Minibinder variants against an AraC-type DNA-binding protein

The target is an AraC-type DNA-binding protein from Actinomycetota.

Target sequence: MREGRGPSPEDENRRLLRARDAIDRDWARPLDVPALAALAYLSPAHFSRRFRQLFGETPHRYLQRRRMERASAWLRDSDVPITRIAFLVGYESLGTFSRTFTSVFGTSPSSYRMAMRGTRSGPPSCVVARWTRPRSRPGTPPRTPPPPESSFG

Starting binder: MNVEELNEEQKDIYEDFKQSFEQFKAYQRQKVKEAGYTEEAKREYRIAVREFRKQFEEFLEELEGR

Predicted complex (target, then binder):
Amino acid sequence: MREGRGPSPEDENRRLLRARDAIDRDWARPLDVPALAALAYLSPAHFSRRFRQLFGETPHRYLQRRRMERASAWLRDSDVPITRIAFLVGYESLGTFSRTFTSVFGTSPSSYRMAMRGTRSGPPSCVVARWTRPRSRPGTPPRTPPPPESSFG
Amino acid sequence: MNVEELNEEQKDIYEDFKQSFEQFKAYQRQKVKEAGYTEEAKREYRIAVREFRKQFEEFLEELEGR
């Protein structure tokens, strides 16, 4: 049993998880690697290394992925203007947001929105999983609620 | 430093911190725009970017050190 209170691997993992939670909490703000590293009692370079080792991606790549996931949900589930979505997920430039989104999803935000509205009854991520449950059988007629503002007619 | 000589792990964390710096600069530029490009806002931008650049340079030294 460890008595000396030196950081165990479990203690370090918990601090790294708290740093990841901080990214999730402040996902719309610039990544502050020195501050996150301080939460883990690590230097910034060592923190980035340990974060990558534990979670499989660097802190910035994790933040980017979380921002893009949120952007895609807003594009799918709301009429919020794309320029405002870019700002809401932490980008100061629509151009940078659009290029990043396209690199992640393979299509522009506007085209993604149009495609998702045309396929809202299709099986997207976790929201559709709730709708289709473990019986995700595409051939079975779904009993899905209608999309928020459109009819499939 | 010579970024081309970093190994794959070092390049990955280098690019990560570099992206954080670029995003920070973009955020600071937006603040100057919202303030109307006043001389005070521009000064605050230069100070904030200079401070972050010092952190980036320290990070690079650490990355190369071991």
């Amino acid at each position: 049993m460890r008595e000396g209170r030196g950081p165990s691997p479990e203690d370090e993992n918990r601090r790294l998880l708290r740093a990841r939670d901080a990214i999730d909490r402040d996902w719309a703000r610039p990544l502050d690697v020195p501050a996150l590293a301080a939460l883990a009692y690590l230097s910034p370079a060592h923190f980035s290394r340990r974060f990558r080792q534990l979670f499989g991606e660097t802190p910035h790549r994790y933040l980017q992925r979380r921002r893009m996931e949120r952007a895609s949900a807003w594009l799918r589930d709301s009429d919020v203007p794309i320029t405002r979505i870019a700002f809401l997920v932490g980008y100061e430039s629509l151009g940078t947001f659009s290029r990043t989104f396209t690199s992640v999803f393979g299509t522009s935000p506007s085209s993604y929105r149009m495609a998702m509205r045309g396929t809202r009854s299709g099986p997207p991520s976790c929201v559709v999983a709730r709708w289709t449950r473990p019986r995700s059988r595409p051939g079975t007629p779904p009993r899905t609620p209608p999309p928020p503002e459109s009819s499939f007619g | 430093m010579n970024v081309e000589e970093l190994n794959e792990e070092q390049k990955d964390i280098y690019e990560d911190f570099k992206q954080s710096f670029e995003q920070f600069k973009a955020y600071q530029r937006q603040k100057v725009k919202e303030a109307g490009y006043t001389e005070e806002a521009k000064r605050e931008y230069r100070i904030a970017v200079r401070e972050f650049r010092k952190q980036f340079e320290e990070f690079l030294e650490e990355l190369e050190g071991r």

All structures and binding changes here come from computational prediction, and none is measured in the lab.

Q: Step 1 puts methionine in place of the binder's Gln23, in helix 1. Does predicted binding drop?

A: No, it holds about steady. The side chain loses its polar amide, but neither version docks convincingly, so there are no contacts to compare. The starting binder remains the incumbent, the best design so far and the one each step builds on.

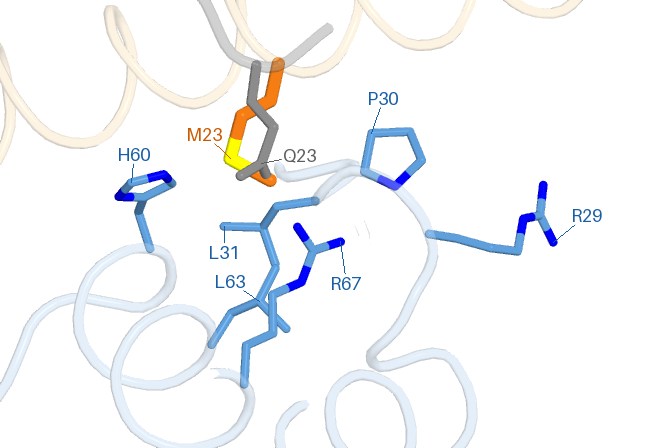
Methionine (new, orange) in place of Gln23 (old, gray), with target residues in blue, including Pro30, Leu31 and His60. The close-ups each come from a single predicted structure, whose polar contacts are dashed; some don't hold up in repeat predictions, and the text doesn't count them.

Q: For step 2, rate valine in place of the binder's Asp16, in helix 1: helps, hurts, or neutral?

A: It hurts predicted binding and is discarded. Valine removes a negative charge, but with no reliable placement for either design, the cause is unclear.

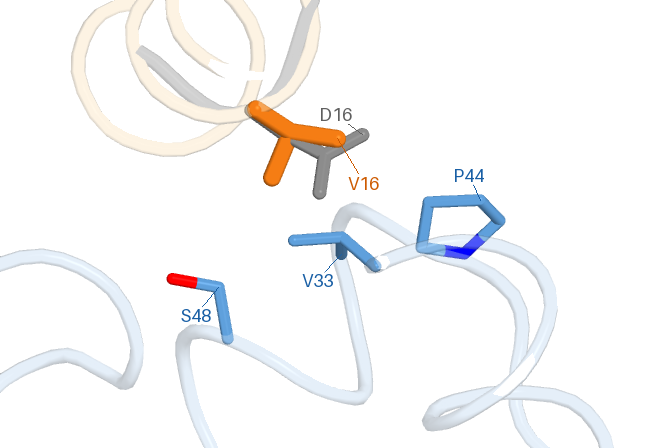
Valine in place of Asp16, with target Val33, Pro44 and Ser48 and the old binder laid onto the new pose.

Q: In step 3, which direction does affinity move with glutamine in place of the binder's Asp12?

A: Downward, by prediction, so the aspartate stays. This mutation also neutralizes an acid on helix 1, and the docking is again too uncertain to explain the loss.

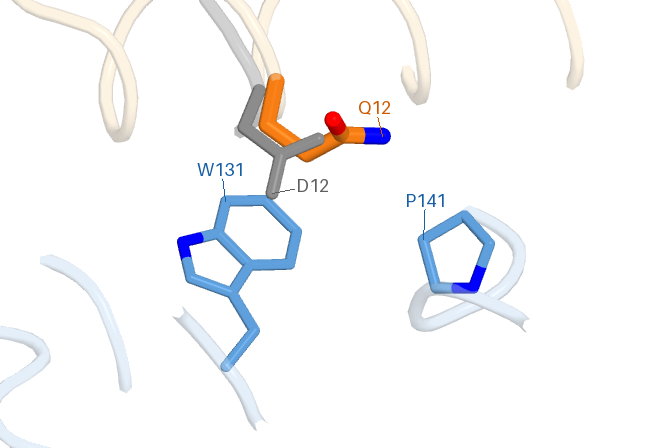
Glutamine in place of Asp12, with target Trp131 and Pro141 and the old binder overlaid on the new pose.

Q: Step 4 puts tyrosine in place of both Ile13 and Ser20 in the binder. How should it rank against the incumbent?

A: Below it in predicted binding, so neither mutation is kept. Helix 1 gains two bulky rings without finding a definite site, and their effects cannot be separated.

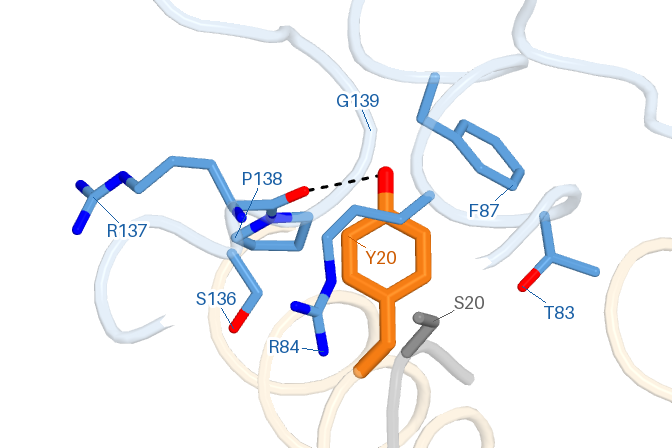
Tyrosine in place of Ser20, with target Thr83, Arg84 and Phe87 and the old binder laid onto the new pose.

Q: In step 5, does the binder gain or lose affinity with isoleucine in place of Phe24?

A: Neither; predicted affinity is about unchanged. One hydrophobic side chain replaces another in helix 1, the binding mode stays unresolved, and the incumbent stands.

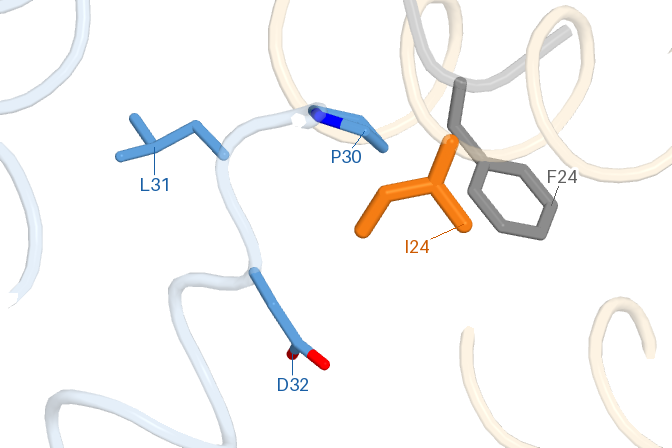
Isoleucine in place of Phe24, with target Pro30, Leu31 and Asp32.

Q: Judge step 6, with methionine in place of the binder's Tyr27 and tryptophan in place of its Glu62: does binding drop?

A: Yes, predicted binding drops, and both mutations are discarded. One lies in each helix, and no dependable contacts show which is responsible.

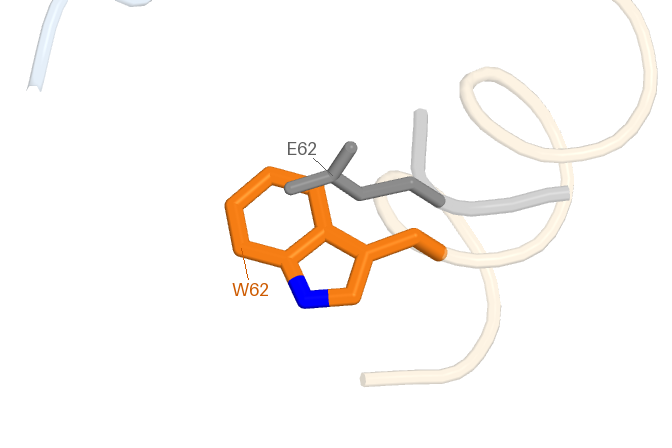
Tryptophan in place of Glu62, with the old binder overlaid on the new pose and no target residue near enough to draw.

Q: For step 7, rate phenylalanine in place of Arg66, in the loop ending the binder: helps, hurts, or neutral?

A: It helps predicted binding, and this variant becomes the incumbent. The previously unsettled binder now takes a defined position, with Phe66 against target Ala45, His46 and Arg49. An aromatic ring plausibly suits this patch because it can lie along histidine and arginine side chains, whereas Arg66 would bring positive charge toward Arg49.

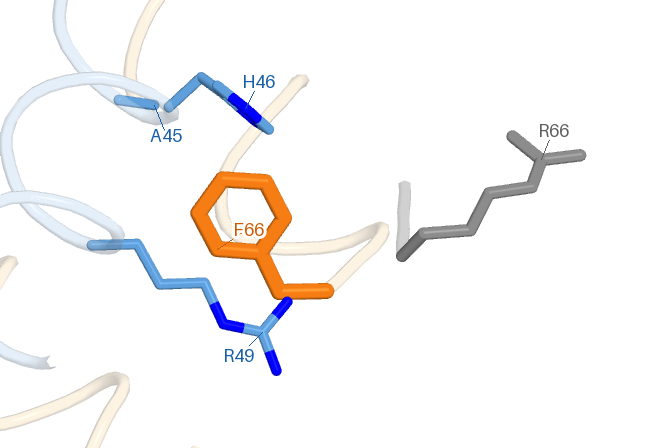
Phenylalanine in place of Arg66, with target Ala45, His46 and Arg49 and the old binder laid onto the new pose.

Q: In step 8, which way does affinity move with leucine in place of the binder's Glu62?

A: Downward, in the prediction, so Glu62 stays. From helix 2, the glutamate hydrogen-bonds to target Ser43 and rests against Ala45. Leucine's side chain cannot make that bond, which may be why the variant no longer docks reliably.

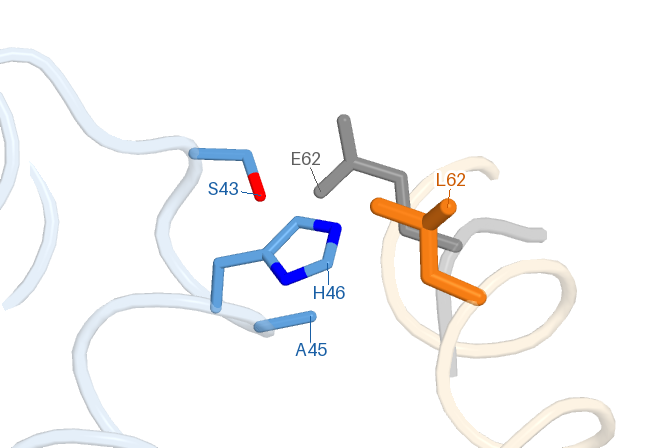
Leucine in place of Glu62, with target Ser43, Ala45 and His46.

Q: Step 9 puts tryptophan in place of the binder's Asp16. Where does it rank against the incumbent?

A: Far below it in predicted binding. Asp16 nestles against target Thr58 and His60, hydrogen-bonding to the threonine and to the histidine's backbone. With tryptophan, no clear binding mode remains, suggesting that a large ring cannot stand in for this compact hydrogen-bond acceptor.

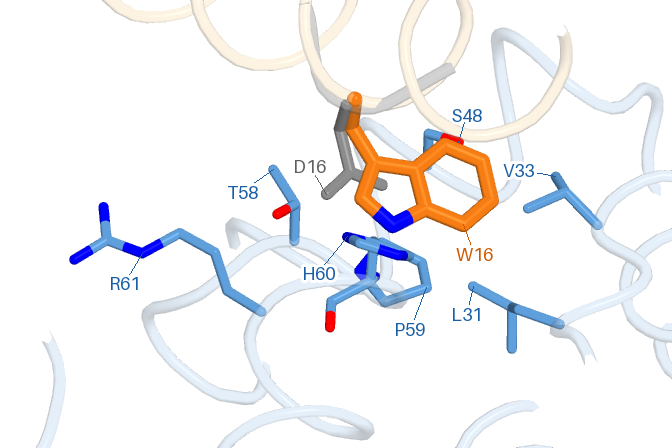
Tryptophan in place of Asp16, laid onto the earlier pose, with target Ser48, Thr58 and His60.

Q: In step 10, does the binder gain or lose affinity with glycine in place of Asp12 and glutamate in place of Ser20?

A: It loses a great deal of predicted affinity, and the incumbent stays. Asp12 forms a salt bridge with target Arg52, while Ser20 only grazes target Leu31, Val33 and His60. The variant cannot be placed reliably. Glycine removes the charge and may loosen the helix, and glutamate may crowd its neighbors, but neither mutation is tested alone.

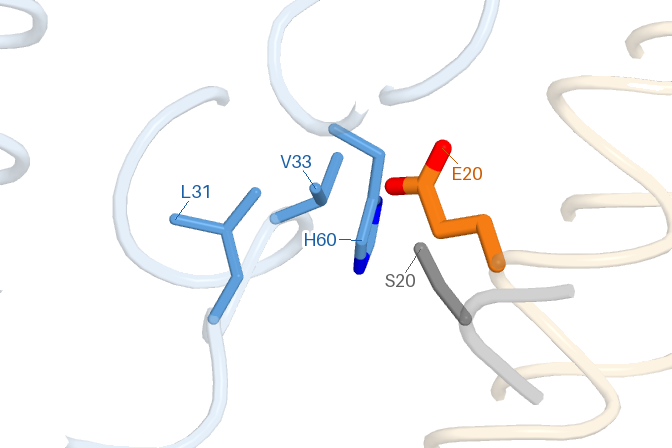
Glutamate in place of Ser20, with target Leu31, Val33 and His60.

Q: Judge step 11, leucine in place of the binder's Phe17, in helix 1: does binding drop?

A: No, predicted binding climbs, and Leu17 joins Phe66 in the incumbent. Phe17 lies against target Val33 and Pro44, whereas leucine meets Pro44 and Ala45. The binder shifts, so that its Asp16 gains a hydrogen bond to target Ser48 and its Phe59 leaves target Ala45. The smaller hydrophobic side chain may let helix 1 seat better.

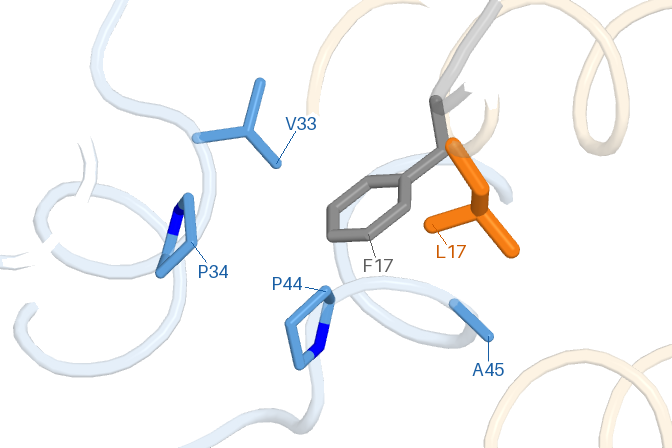
Leucine in place of Phe17, with target Val33, Pro34, Pro44 and Ala45.

Q: For step 12, rate glutamine in place of the binder's Phe66: helps, hurts, or neutral?

A: It hurts predicted binding badly, so Phe66 stays. Without the ring against target Ala45, His46 and Arg49, the docking becomes uncertain again. A flexible polar amide seems a poor substitute for that broad, flat surface.

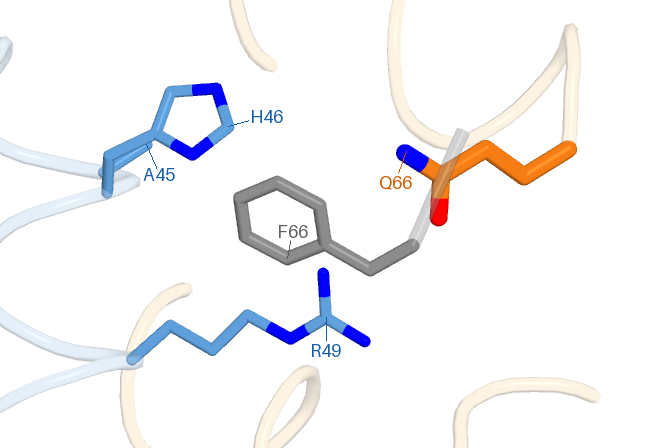
Glutamine in place of Phe66, laid onto the earlier pose, with target Ala45, His46 and Arg49.

Q: In step 13, which direction does affinity move with lysine in place of the binder's Asp16?

A: Sharply downward, as computed, and the variant is discarded. Asp16 here hydrogen-bonds to target Ser48 and the His60 backbone, while the lysine variant finds no settled position. Lysine is longer, oppositely charged and unable to accept hydrogen bonds with its side chain, any of which could matter.

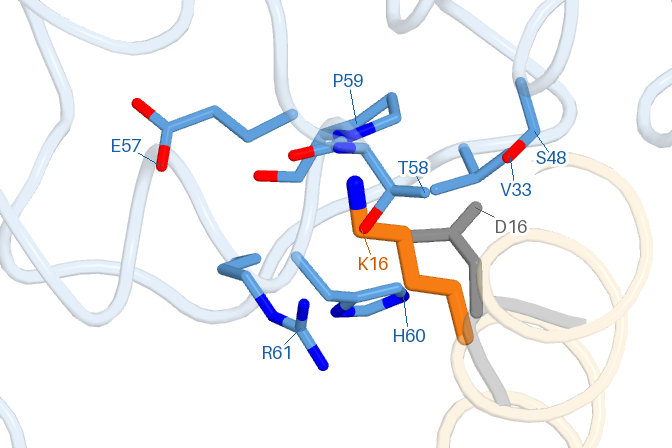
Lysine in place of Asp16, overlaid on the earlier pose, with target Ser48, Thr58, His60 and Arg61.

Q: Step 14 puts methionine in place of the binder's Gln23 and tryptophan in place of its Phe59. How should it rank against the incumbent?

A: Far above it in predicted binding, and both mutations carry forward. Gln23 only brushes target Leu31, His60 and Ser151, whereas Met23 packs against Pro30, Leu31 and His60. On helix 2, Trp59 keeps phenylalanine's contact with target Pro44 and also reaches Pro34; proline rings often pair well with aromatic faces. Elsewhere, binder Glu9 gains a salt bridge to target Arg52, and the backbone of Asp16 loses a hydrogen bond to target His60. Wider nonpolar contact may explain the gain, but this step cannot divide the credit.

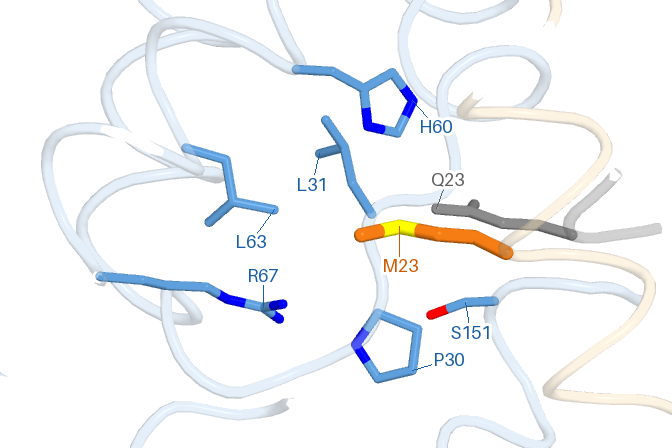
Methionine in place of Gln23, with target Pro30, Leu31, His60 and Ser151.

Q: In step 15, does the binder gain or lose affinity with glutamine in place of Met23 and arginine in place of Tyr27?

A: Neither; predicted affinity is about the same, and the incumbent stands. Glutamine gives up methionine's packing and merely skims target Leu31 and His60, and binder Ser20 loses a backbone hydrogen bond to His60. Neither residue at position 27 makes lasting contact. This points to Trp59 as the main source of the previous gain, although the accompanying arginine leaves some doubt.

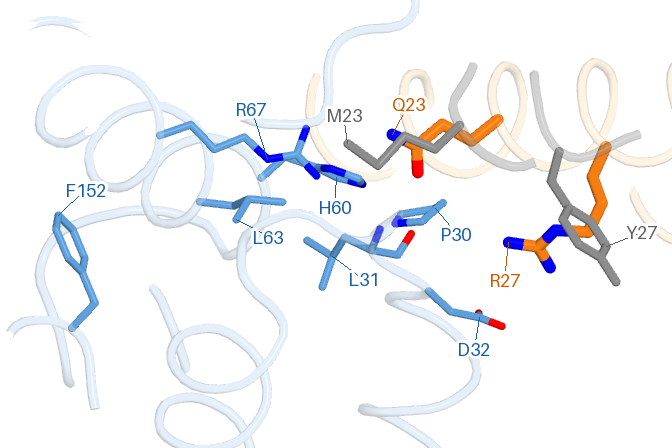
Glutamine in place of Met23 and arginine in place of Tyr27, with target Pro30, Leu31 and His60.

Q: Judge step 16, with arginine in place of the binder's Tyr27 and asparagine in place of its Phe52: does binding drop?

A: No, predicted binding holds roughly steady, and neither mutation is kept. Position 27 still has no stable partner. On helix 2, asparagine loses the contact Phe52 makes with target Pro34, and the Ser20 backbone bond disappears again. Both look dispensable, the former perhaps because Trp59 also covers Pro34.

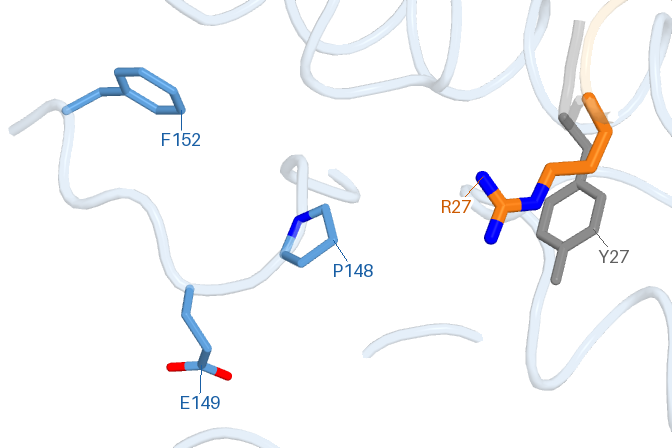
Arginine in place of Tyr27, with target Pro148, Glu149 and Phe152.

Q: For step 17, rate methionine in place of the binder's Tyr27: helps, hurts, or neutral?

A: Neutral, by prediction, so Tyr27 stays. Neither side chain engages the target consistently. The salt bridge from binder Glu9 to target Arg52 is lost at no evident cost.

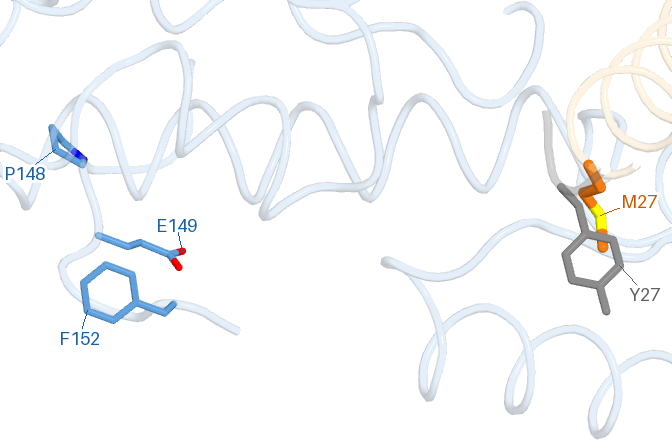
Methionine in place of Tyr27, with target Pro148, Glu149 and Phe152.

Q: In step 18, which way does affinity move with phenylalanine in place of both Asp16 and Gln19 in the binder's helix 1?

A: Steeply downward, as modelled, and both mutations are discarded. Phe16 lies against target Val33, Phe47, Ser48, Pro59 and His60, but lacks aspartate's hydrogen bonds to Ser48, Thr58 and the His60 backbone. Phe19 keeps glutamine's contact with target His60 and adds Leu63. Binder Ile13 and Ser20 gain packing, while Glu9 and Asp12 lose contacts with target Arg52. Added nonpolar contact apparently fails to repay the lost polar interactions. The other Asp16 variants make that position the likelier cause, though Phe19 may contribute.

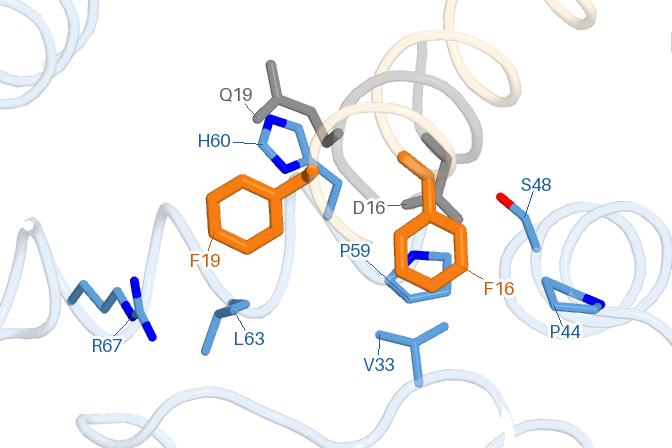
Phenylalanine in place of Asp16 and Gln19, with target Val33, Ser48, Pro59, His60 and Leu63.

Q: Step 19 puts glutamine in place of Phe66 in the binder that now carries Met23 and Trp59. How does it rank against the incumbent?

A: Far below it in predicted binding. Where the ring covers target Ala45, His46 and Arg49, glutamine only just reaches Arg49, and binder Ser20 loses its backbone bond to target His60. The binder still docks, but its other contacts do not appear to make up for the ring.

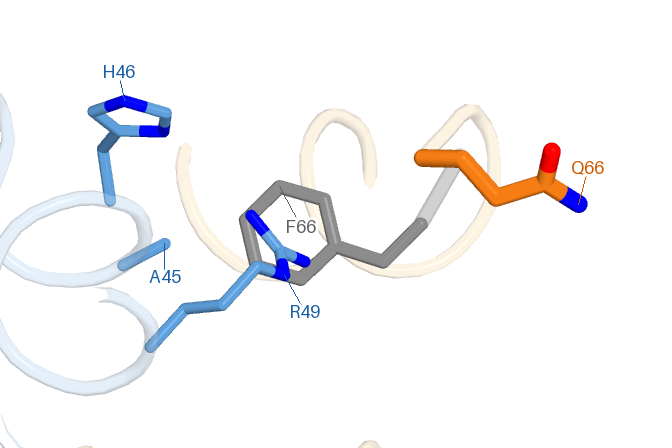
Glutamine in place of Phe66, with target Ala45, His46 and Arg49.

The best design overall comes from step 14. It carries Leu17, Met23, Trp59 and Phe66, and its predicted binding is far better than the starting binder's.

Final binder: MNVEELNEEQKDIYEDLKQSFEMFKAYQRQKVKEAGYTEEAKREYRIAVREFRKQFEEWLEELEGF

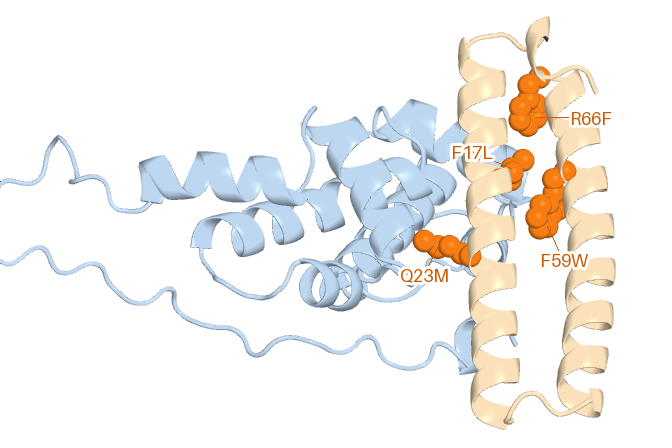
The final complex, with the target pale blue, the binder pale orange and the side chains that differ from the start as orange spheres.

Against this target, the predictions favor an acidic first helix supported by well-placed hydrophobic side chains. Binder position 16 calls for aspartate, which hydrogen-bonds to target Ser48, Thr58 and the His60 backbone; every variant replacing it ranks lower. Asp12, which forms salt bridges with target Arg52 and Arg61 in the final model, also looks worth keeping, as does Glu62 on helix 2 for its bond to target Ser43.

For packing, the predictions favor phenylalanine at binder position 66 against target Ala45, His46 and Arg49, leucine over phenylalanine at 17 beside target Pro44 and Ala45, and probably tryptophan at 59 across target Pro34 and Pro44. Binder positions 23, 27 and 52 appear more tolerant. The changes to avoid are a polar or positively charged side chain at 66, a reversed charge at 16, and hydrophobic replacements for the hydrogen-bonding acids at 16 and 62.